User: An arginine on the target's helical face catches my eye: it sits beside a lysine, and a VH glutamate pairs with both. I'd like to know what else this site rewards. The target is a bacterial carboxymuconolactone decarboxylase-like domain-containing protein, and the binder is an antibody Fv. Residues are numbered sequentially along each chain.
Target sequence: MKLAEVAPEYYKAWFEAEKAIRRGPLNPVVRELVKIRASQINGCVYCIDLHTTDARLAGETEKRIYQLDAWRESALYDDTERAALAYAEAVTKLGEHGVSDEIWAEVEKHFDEGARAGLVAVTAMINLWNRIGVPLRMQPEVG
Starting antibody, VH then VL: VH: QVQLQQPGAELVKPGASVKLSCKASGYTNNRGYIHWVKQRPGHGLEWIGEIFLLFGLKNYNEKIQKKATLTADKSSSTAFMQLSSLTSEDSAVYYCARTYNLDDIDVWGAGTTVTVSS VL: DILLTQSPAILSVSPGERVSFSCRASQSYSYSHHWYQQRTNGSPRLLIKYASERSSGIPSRFSGSGSGTDFTLSINSVESEDIANYYCQQANNNTITFGSGTKLEIK

This is the structural model for those sequences.
Amino acid sequence: MKLAEVAPEYYKAWFEAEKAIRRGPLNPVVRELVKIRASQINGCVYCIDLHTTDARLAGETEKRIYQLDAWRESALYDDTERAALAYAEAVTKLGEHGVSDEIWAEVEKHFDEGARAGLVAVTAMINLWNRIGVPLRMQPEVG
Amino acid sequence: QVQLQQPGAELVKPGASVKLSCKASGYTNNRGYIHWVKQRPGHGLEWIGEIFLLFGLKNYNEKIQKKATLTADKSSSTAFMQLSSLTSEDSAVYYCARTYNLDDIDVWGAGTTVTVSS
Amino acid sequence: DILLTQSPAILSVSPGERVSFSCRASQSYSYSHHWYQQRTNGSPRLLIKYASERSSGIPSRFSGSGSGTDFTLSINSVESEDIANYYCQQANNNTITFGSGTKLEIK
Repeated sequence: MKLAEVAPEYYKAWFEAEKAIRRGPLNPVVRELVKIRASQINGCVYCIDLHTTDARLAGETEKRIYQLDAWRESALYDDTERAALAYAEAVTKLGEHGVSDEIWAEVEKHFDEGARAGLVAVTAMINLWNRIGVPLRMQPEVG
Repeated sequence: QVQLQQPGAELVKPGASVKLSCKASGYTNNRGYIHWVKQRPGHGLEWIGEIFLLFGLKNYNEKIQKKATLTADKSSSTAFMQLSSLTSEDSAVYYCARTYNLDDIDVWGAGTTVTVSS
Repeated sequence: DILLTQSPAILSVSPGERVSFSCRASQSYSYSHHWYQQRTNGSPRLLIKYASERSSGIPSRFSGSGSGTDFTLSINSVESEDIANYYCQQANNNTITFGSGTKLEIK
């Protein structure tokens, strides 16, 4: 099933939300890291391919992409990026403990109110896309 | 490579309408926005609006008088802008341009020169 | 909405000189800040995206910097092919805005 062809009105609404997030105050480097990391956790090959491409276009390096699934051990991410990644993992897994006060405190320390809203929105939005792409077995585009 | 093809010139009479085309080639999925930008002689760039080629989602610059209606035909990967009730103020070069998954405008057409004359 | 003010309107420099273009936003805004070059009778082309990232195929003599309300495009050694108008651009959810432009002339 190609959901965008069967139900274009859902996609229209989701792309408008994506545009608002993209044009908001969240740093695009952080935004793309969050998108890649959530997509790795959820196993969405379509989203990994798309967002690693977007990250490179926004100035990301191969080393930072390759080390992202081990970001806790890596020295390549600053404290702002680490706060966002911790948040994104907690929201993506969203277990019995949710998002801890410690994780949220680091987000508050490194992101102003507008950027925090962007981080909340992009993390929710990428998880939505992962939950479409994985069950429908969407594959990376050629070219 | 993505390319945007526009006709070079249009000569129209005051009060008439014109429909400008922007044909995209090299698209694999019709994703992204086609933007329309006006440039009068000796002036800067003025954003008119955008249309999402795949779904026809539109957004117009609310700070200028509405003269434009944007449409798209995804089967031919073509965006259109109709300009209505033309006056001499509408004589300009009209560019179409593209954003994809980011918000930078990375591909520009050559522009269509619209001349409104009696 | 955000207003983009570019200064000066005209820059006149000798070949090989360093030149800087200023763009000031009326309020602090997102990272969606881009620079375009438009040669006489040409279409705009993307030079710098997200304040500092060179677009594909752009010579290394071009660089961008800035955040918040103040942004700068620089050419570290001006060449004759750089004669053009330069525009900054910002996007928000409702509007894409271009600056007024700066014309670069070579003495």

Expert: That pair is Lys19 and Arg23 of the target. One caution: every structure and binding effect here is computed, not measured. The starting antibody is our first baseline, and a variant replaces it only if binding is predicted to improve.

User: Start with that glutamate, then. Glu50 in CDR-H2 of VH forms salt bridges with the target's Lys19 and Arg23. What consequence does tyrosine in place of Glu50 have for binding?

Expert: Binding becomes much weaker, by prediction, so the baseline stays. The model finds no placement it trusts for the variant, so there are no new contacts to read. The likely reason is charge: tyrosine is neutral and can't form salt bridges with two basic residues.

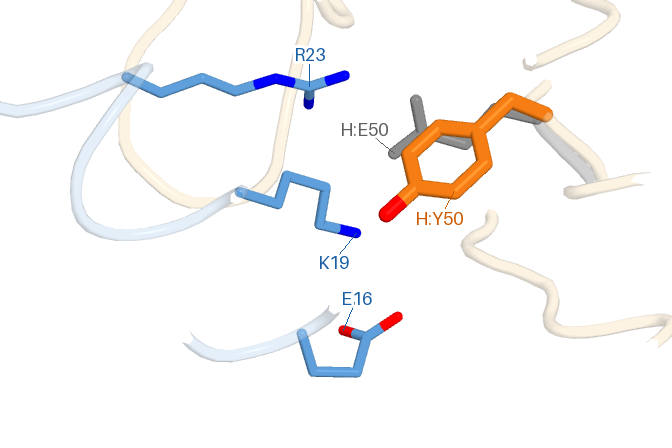
Tyrosine in place of VH Glu50 (old side chain gray, new one orange), laid onto the earlier design's pose, with target residues Glu16, Lys19 and Arg23 in blue. Here and below, any dashes link polar atoms that lie close in one sampled model; the text counts only contacts that most of the models share.

User: Also in CDR-H2, VH Phe55 packs against the target's Pro8, Tyr11, Lys12 and Phe15. Give me a call on valine in place of Phe55: keep, cut, or indifferent?

Expert: Indifferent; predicted binding is about flat, and the baseline stays. Val55 touches only Lys12, adding a hydrogen bond from its own backbone. Nearby, VH Leu54 now packs on Phe15, and the backbone of VH Asn101 bonds to Arg22. Those gains may offset the smaller side chain.

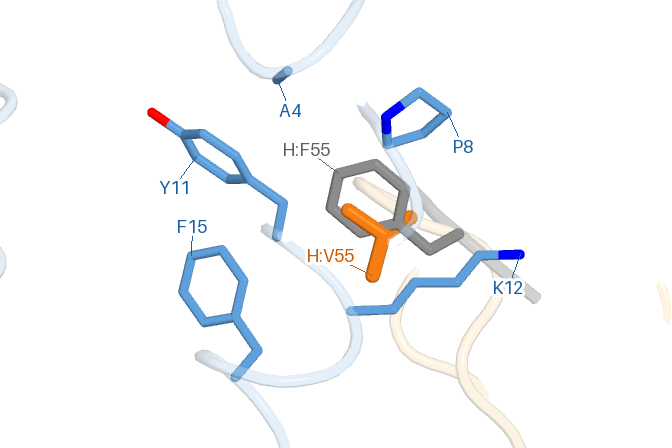
Valine in place of VH Phe55, near target residues Ala4, Pro8, Tyr11, Lys12 and Phe15.

User: VH Tyr100, in CDR-H3, only grazes the target's Glu141. Is binding lower or higher with serine in place of Tyr100?

Expert: Higher, the model predicts, so this variant becomes the baseline. Ser100 has no lasting contact itself. The gains are in its neighbors: VH Arg31 packs on the target's Leu50 and forms a salt bridge with Asp54, while VH Leu102 reaches Glu32. Perhaps the smaller side chain gives them room.

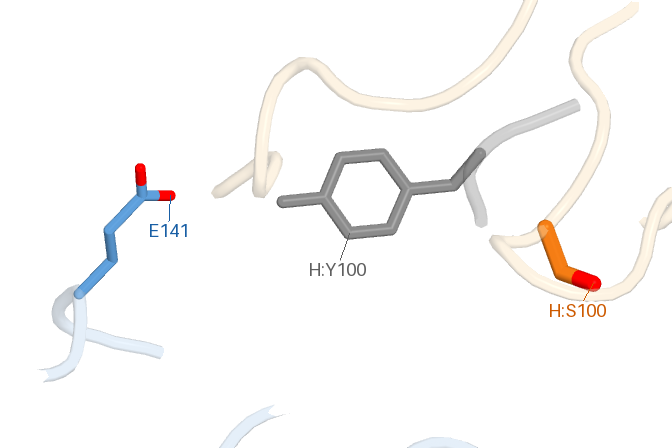
Serine in place of VH Tyr100, with target residue Glu141.

User: Over to VL. Ala91, in CDR-L3, packs on the target's Arg23. Would the binder bind better or worse with glycine in place of Ala91?

Expert: Much worse, according to the prediction; the baseline stays. No trustworthy pose emerges. Glycine has no side chain to offer Arg23 and makes a loop more flexible, but losing one small contact doesn't fully explain so large a drop.

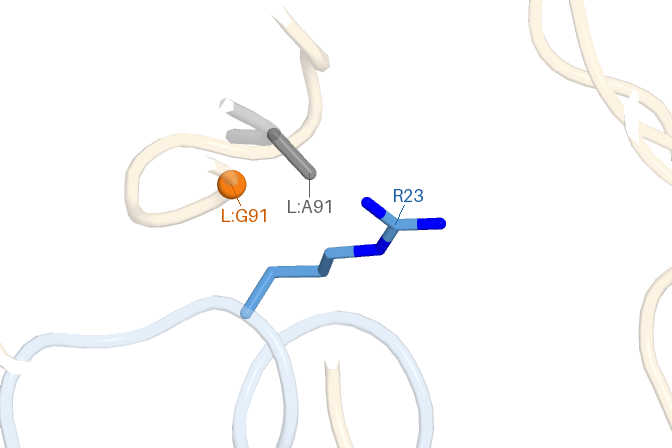
Glycine in place of VL Ala91, with target residue Arg23.

User: VH Tyr33, in CDR-H1, lies against the target's Lys19. What consequence does methionine in place of Tyr33 have?

Expert: Binding is predicted to weaken, and the baseline stays. Met33 leaves Lys19 and packs on Phe15 instead. Contacts also disappear around it: VH Phe55 with Pro8, Leu57 with Glu16, and Leu102 with Glu32. Losing an aromatic ring beside the lysine is a plausible cause.

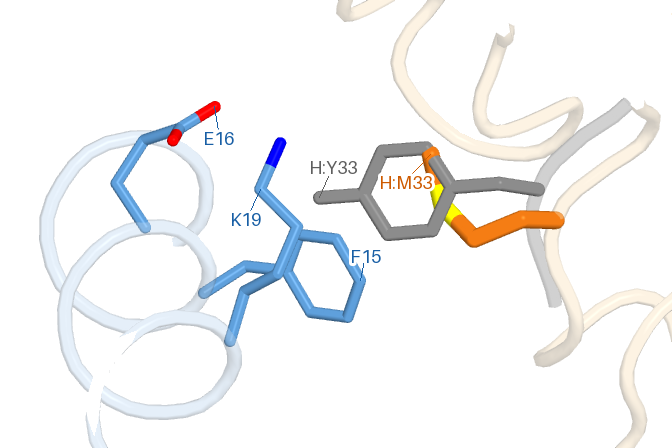
Methionine in place of VH Tyr33, near target residues Phe15, Glu16 and Lys19.

User: VL Tyr31, in CDR-L1, covers the target's Pro25, Leu26, Asn27 and Pro28. Keep, cut, or indifferent on histidine in place of Tyr31?

Expert: Cut; predicted binding drops sharply. The baseline stays, and again the model settles on no reliable pose. Histidine is smaller and more polar than tyrosine, so it probably covers this proline-rich stretch less well.

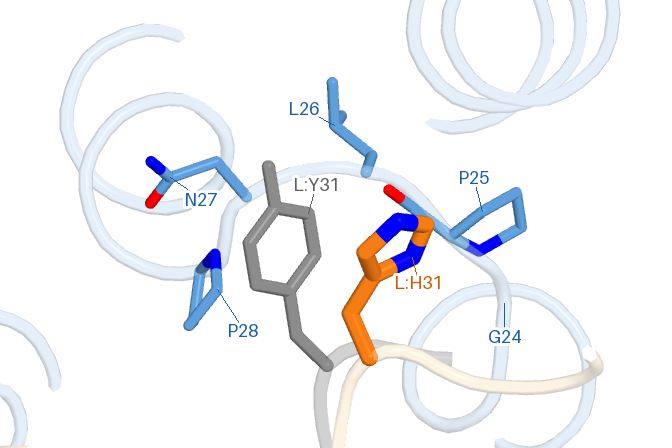
Histidine in place of VL Tyr31, laid onto the earlier design's pose, with target residues Gly24, Pro25, Leu26, Asn27 and Pro28.

User: Now two mutations together in VH: isoleucine in place of Phe55 and tryptophan in place of Asn101. Phe55 packs on the target's Ala4, Pro8, Tyr11, Lys12 and Phe15. Asn101, in CDR-H3, hydrogen-bonds to Asp54 and, through its backbone, to Arg22. Is binding lower or higher?

Expert: Lower, by prediction, so the baseline stays. Ile55 keeps Tyr11, Lys12 and Phe15. Trp101 retains both hydrogen bonds and adds packing on Phe15 and Glu18. However, VH Leu102 loses Glu32 and Asp54, and VL Ala91 loses Arg23. The bulky tryptophan may be displacing its neighbors, though the pair can't be separated here.

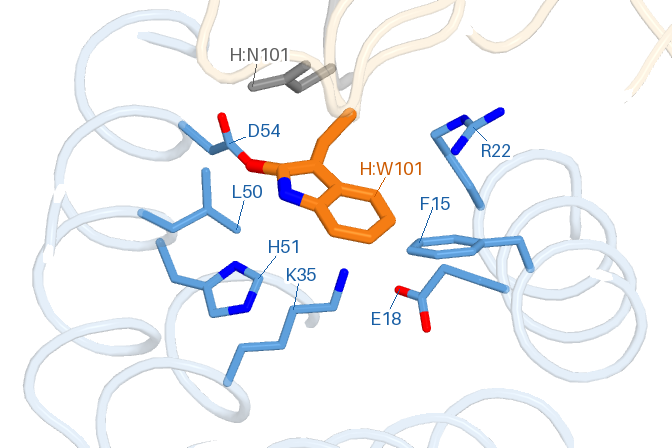
Tryptophan in place of VH Asn101, near target residues Phe15, Glu18, Arg22, Lys35, Leu50, His51 and Asp54.

User: VH Phe52, in CDR-H2, packs on the target's Phe15. Would the binder bind better or worse with leucine in place of Phe52?

Expert: Better, on the model's reckoning, and this variant becomes the baseline. Leu52 still packs on Phe15, now joined by VH Arg31 and Leu54. In exchange, VL Ala91 and Asn93 loosen their hold on Arg23. With gains and losses mixed, the contacts don't settle why it improves.

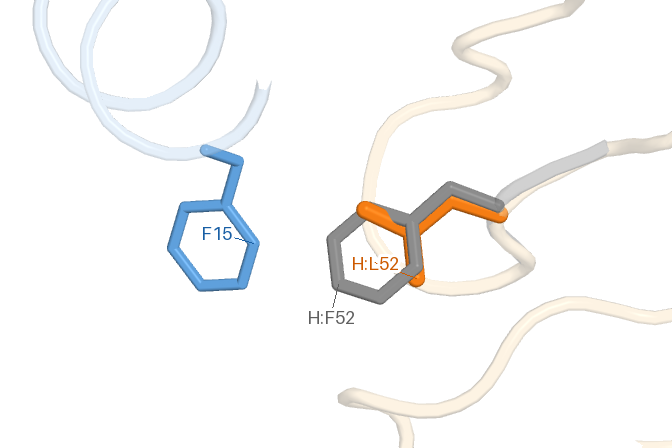
Leucine in place of VH Phe52, with target residue Phe15.

User: Next, one mutation in each chain: isoleucine in place of VH Arg31, which packs on the target's Phe15 and Leu50, and lysine in place of VL Asn92, which sits loosely by Arg23 and Gly24. What consequence do they have?

Expert: Weaker binding is predicted, and the baseline stays. Ile31 packs on Phe15 and Arg22 but leaves Leu50, while Lys92 finds no stable contact. VL Ala91 and Asn93 do regain Arg23. Isoleucine removes a positive charge near Asp54 and lysine adds one near Arg23; either could be the cost.

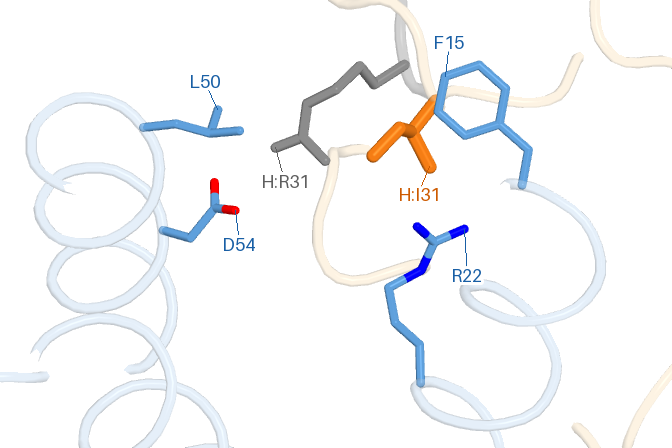
Isoleucine in place of VH Arg31, near target residues Phe15, Arg22, Leu50 and Asp54.

User: Two in CDR-L3 of VL: valine in place of Ala91 and valine in place of Asn93. Both old residues make only slight contact with the target's Arg23. Keep, cut, or indifferent?

Expert: Keep; binding is predicted to improve, and the pair enters the baseline. Val91 packs on Arg23. Val93 packs on Ala20 and hydrogen-bonds to Arg23 through its backbone. VH Asp103 loses its salt bridge with Arg23, and VH Leu102 loses Glu32. Extra nonpolar surface probably helps, but this variant can't say which valine matters more.

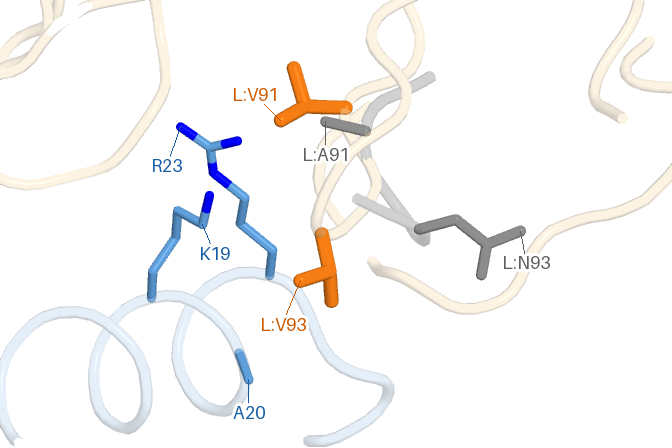
Valines in place of VL Ala91 and Asn93, near target residues Lys19, Ala20 and Arg23.

User: VH Leu52 now packs on the target's Phe15. Is binding lower or higher with phenylalanine in place of Leu52, the reverse of the earlier swap?

Expert: Neither; the prediction is essentially the same, and the baseline stays. Phe52 also packs on Phe15. Both side chains are nonpolar, which may be what counts. Leucine's earlier advantage seems to depend on the rest of the design.

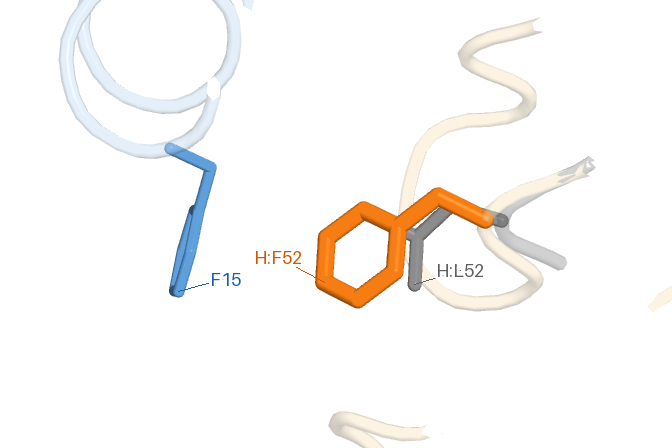
Phenylalanine in place of VH Leu52, with target residue Phe15.

User: Another VH pair: phenylalanine in place of Tyr33, which packs on the target's Lys19, and methionine in place of Leu102, which packs on Asp54, Leu57 and Ala58. Better or worse?

Expert: Worse, the model suggests; the baseline stays. Phe33 keeps Lys19 and adds Phe15, but Met102 holds only Ala58. Elsewhere, VH Leu57 gains Phe15, VH Asn101 gains Asp54 and VL Val93 bonds to Lys19 through its backbone, while VH Phe55 loses Pro8. Methionine's lost contacts are one candidate cause and tyrosine's missing hydroxyl another.

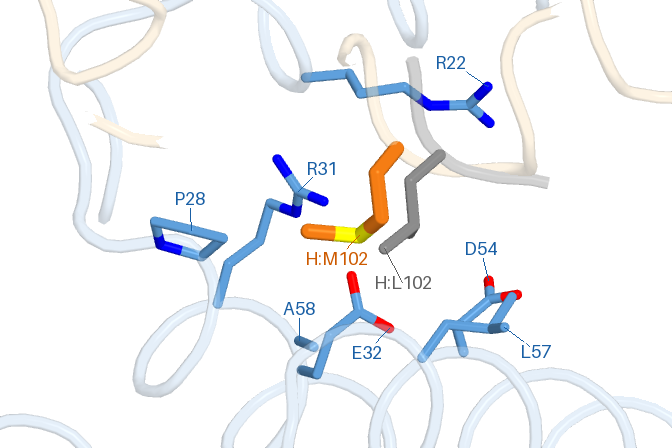
Methionine in place of VH Leu102, near target residues Arg22, Pro28, Arg31, Glu32, Asp54, Leu57 and Ala58.

User: VH Leu54, in CDR-H2, packs on the target's Phe15. What consequence does proline in place of Leu54 have?

Expert: Hardly any; predicted binding is about unchanged, and the baseline stays. Pro54 makes no lasting contact with the target. The leucine's contact therefore looks dispensable, perhaps because other nonpolar side chains already cover Phe15.

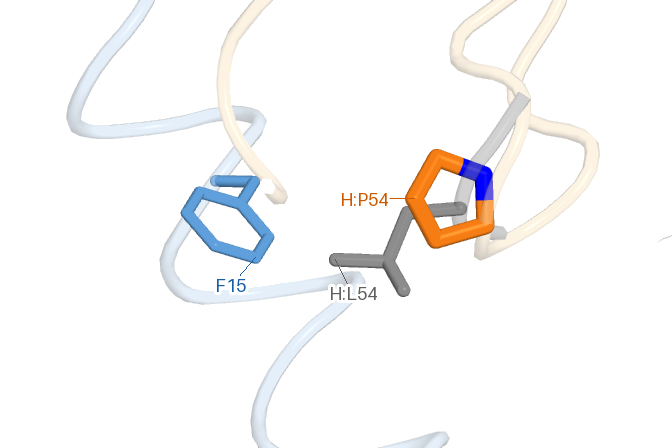
Proline in place of VH Leu54, with target residue Phe15.

User: VL Val93 packs on the target's Ala20, and its backbone bonds to Arg23. Give me a call on asparagine in place of Val93: keep, cut, or indifferent?

Expert: Cut; a large loss of binding is predicted, and the baseline stays. Asn93 keeps no steady contact. VH Asn101 gains a backbone bond to Arg22 and packing on Asp54, but VH Phe55 loses Pro8 and VH Leu102 loses Asp54 and Leu57. A polar side chain probably suits the spot beside Ala20 poorly.

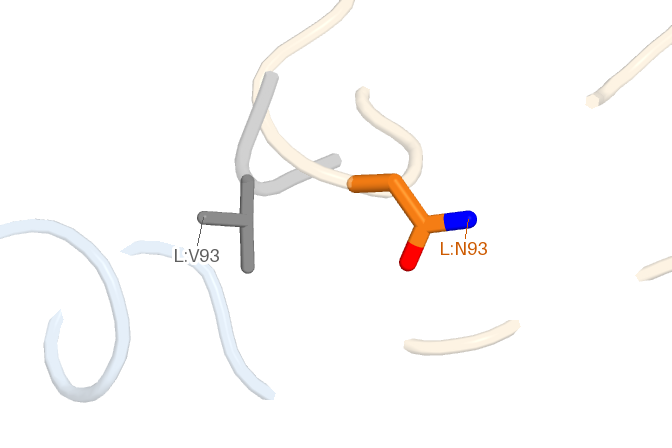
Asparagine in place of VL Val93, with the old binder laid onto the new pose; no target residue is close enough to be drawn.

User: The same position again, with a partner: arginine in place of VL Val93, and tryptophan in place of VH Tyr27, a CDR-H1 residue with no steady target contact. Is binding lower or higher?

Expert: Lower, as predicted, so the baseline stays. Trp27 still has no steady contact, and Arg93 merely brushes the target's Arg23. VH Asp103 gains a salt bridge with Arg22, but VL Asn94 loses its hydrogen bond to Lys19. Positive charge facing a basic patch is a likely problem, though the partner mutation leaves some doubt.

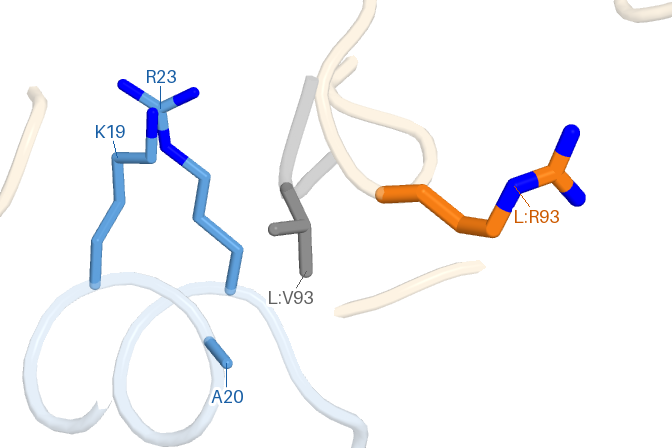
Arginine in place of VL Val93, near target residues Lys19, Ala20 and Arg23.

User: Another pair: arginine in place of VH Tyr33, which packs on the target's Lys19, and leucine in place of VL Ile96, which lightly touches Arg23. Would the binder bind better or worse?

Expert: Worse, apparently, by prediction; the baseline stays. Arg33 forms a salt bridge with Glu16 and still packs on Lys19, but its charge sits close to Lys19, Arg22 and Arg23. Leu96 has no steady contact. VH Glu50 loses its salt bridge with Lys19, and VH Arg31 loses Asp54. Repulsion between like charges may outweigh the new salt bridge.

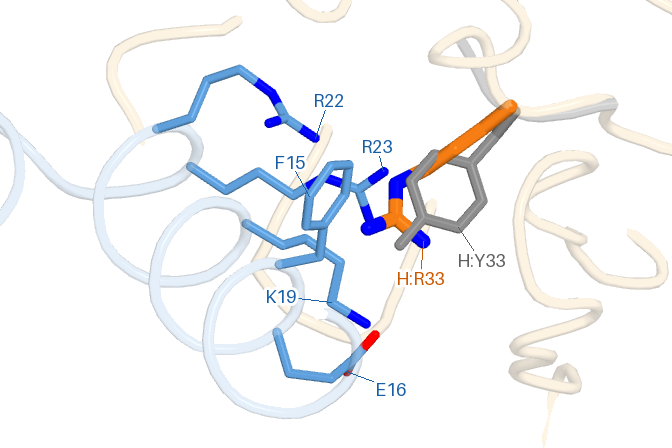
Arginine in place of VH Tyr33, near target residues Phe15, Glu16, Lys19, Arg22 and Arg23.

User: Back to VH Phe55, which packs on the target's Pro8, Tyr11, Lys12 and Phe15. What consequence does leucine in place of Phe55 have?

Expert: None to speak of; binding is predicted to be about the same, and the baseline stays. Leu55 keeps Tyr11, Lys12 and Phe15 and gives up only Pro8. Another nonpolar side chain appears to serve nearly as well.

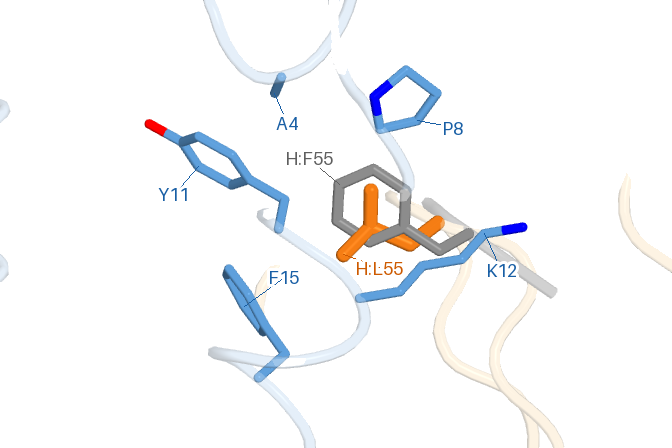
Leucine in place of VH Phe55, near target residues Ala4, Pro8, Tyr11, Lys12 and Phe15.

User: So which design comes out best overall?

Expert: The current baseline, with four changes from the start: Ser100 and Leu52 in VH, Val91 and Val93 in VL. Its binding is predicted to be far better than the starting antibody's, though whether it really binds is unknown.
Best design, VH then VL: VH: QVQLQQPGAELVKPGASVKLSCKASGYTNNRGYIHWVKQRPGHGLEWIGEILLLFGLKNYNEKIQKKATLTADKSSSTAFMQLSSLTSEDSAVYYCARTSNLDDIDVWGAGTTVTVSS VL: DILLTQSPAILSVSPGERVSFSCRASQSYSYSHHWYQQRTNGSPRLLIKYASERSSGIPSRFSGSGSGTDFTLSINSVESEDIANYYCQQVNVNTITFGSGTKLEIK

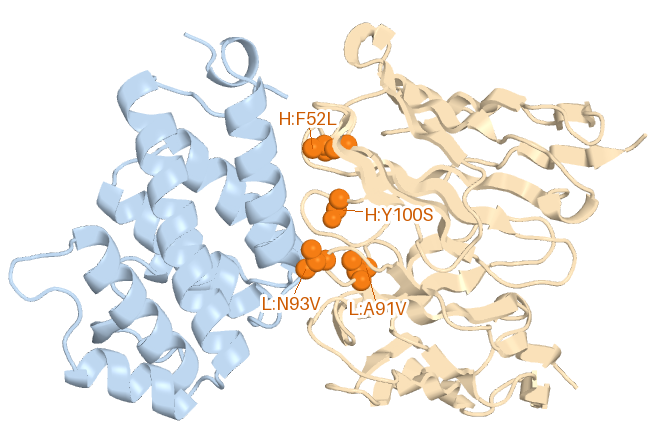
The whole final complex, with the target in pale blue, the binder in pale orange, and the side chains that differ from the start as orange spheres.

User: What does this target want from a binder, then?

Expert: The predictions favor an acid at VH 50, facing the target's Lys19 and Arg23. They favor tyrosine at VH 33: all three replacements fare worse, although two came with partners. Around the target's Phe15, VH 52 and 55 want nonpolar side chains, with some freedom over which, while VH 54 tolerates proline.

In VL, keep Tyr31 over the Pro25 to Pro28 stretch, since histidine is costly. At VL 93, valine is favored beside Ala20, and asparagine alone is very damaging. At VL 91, avoid glycine; valine looks good, but it was tested only alongside Val93.

In CDR-H3, serine is favored over tyrosine at VH 100. Keeping Arg31, Asn101 and Leu102 in VH is also sensible, though each was changed only together with another residue. Finally, be wary of adding positive charge near Lys19, Arg22 and Arg23. Every variant that did so is predicted to bind worse, but each carried a second mutation, so that lesson is likely rather than settled.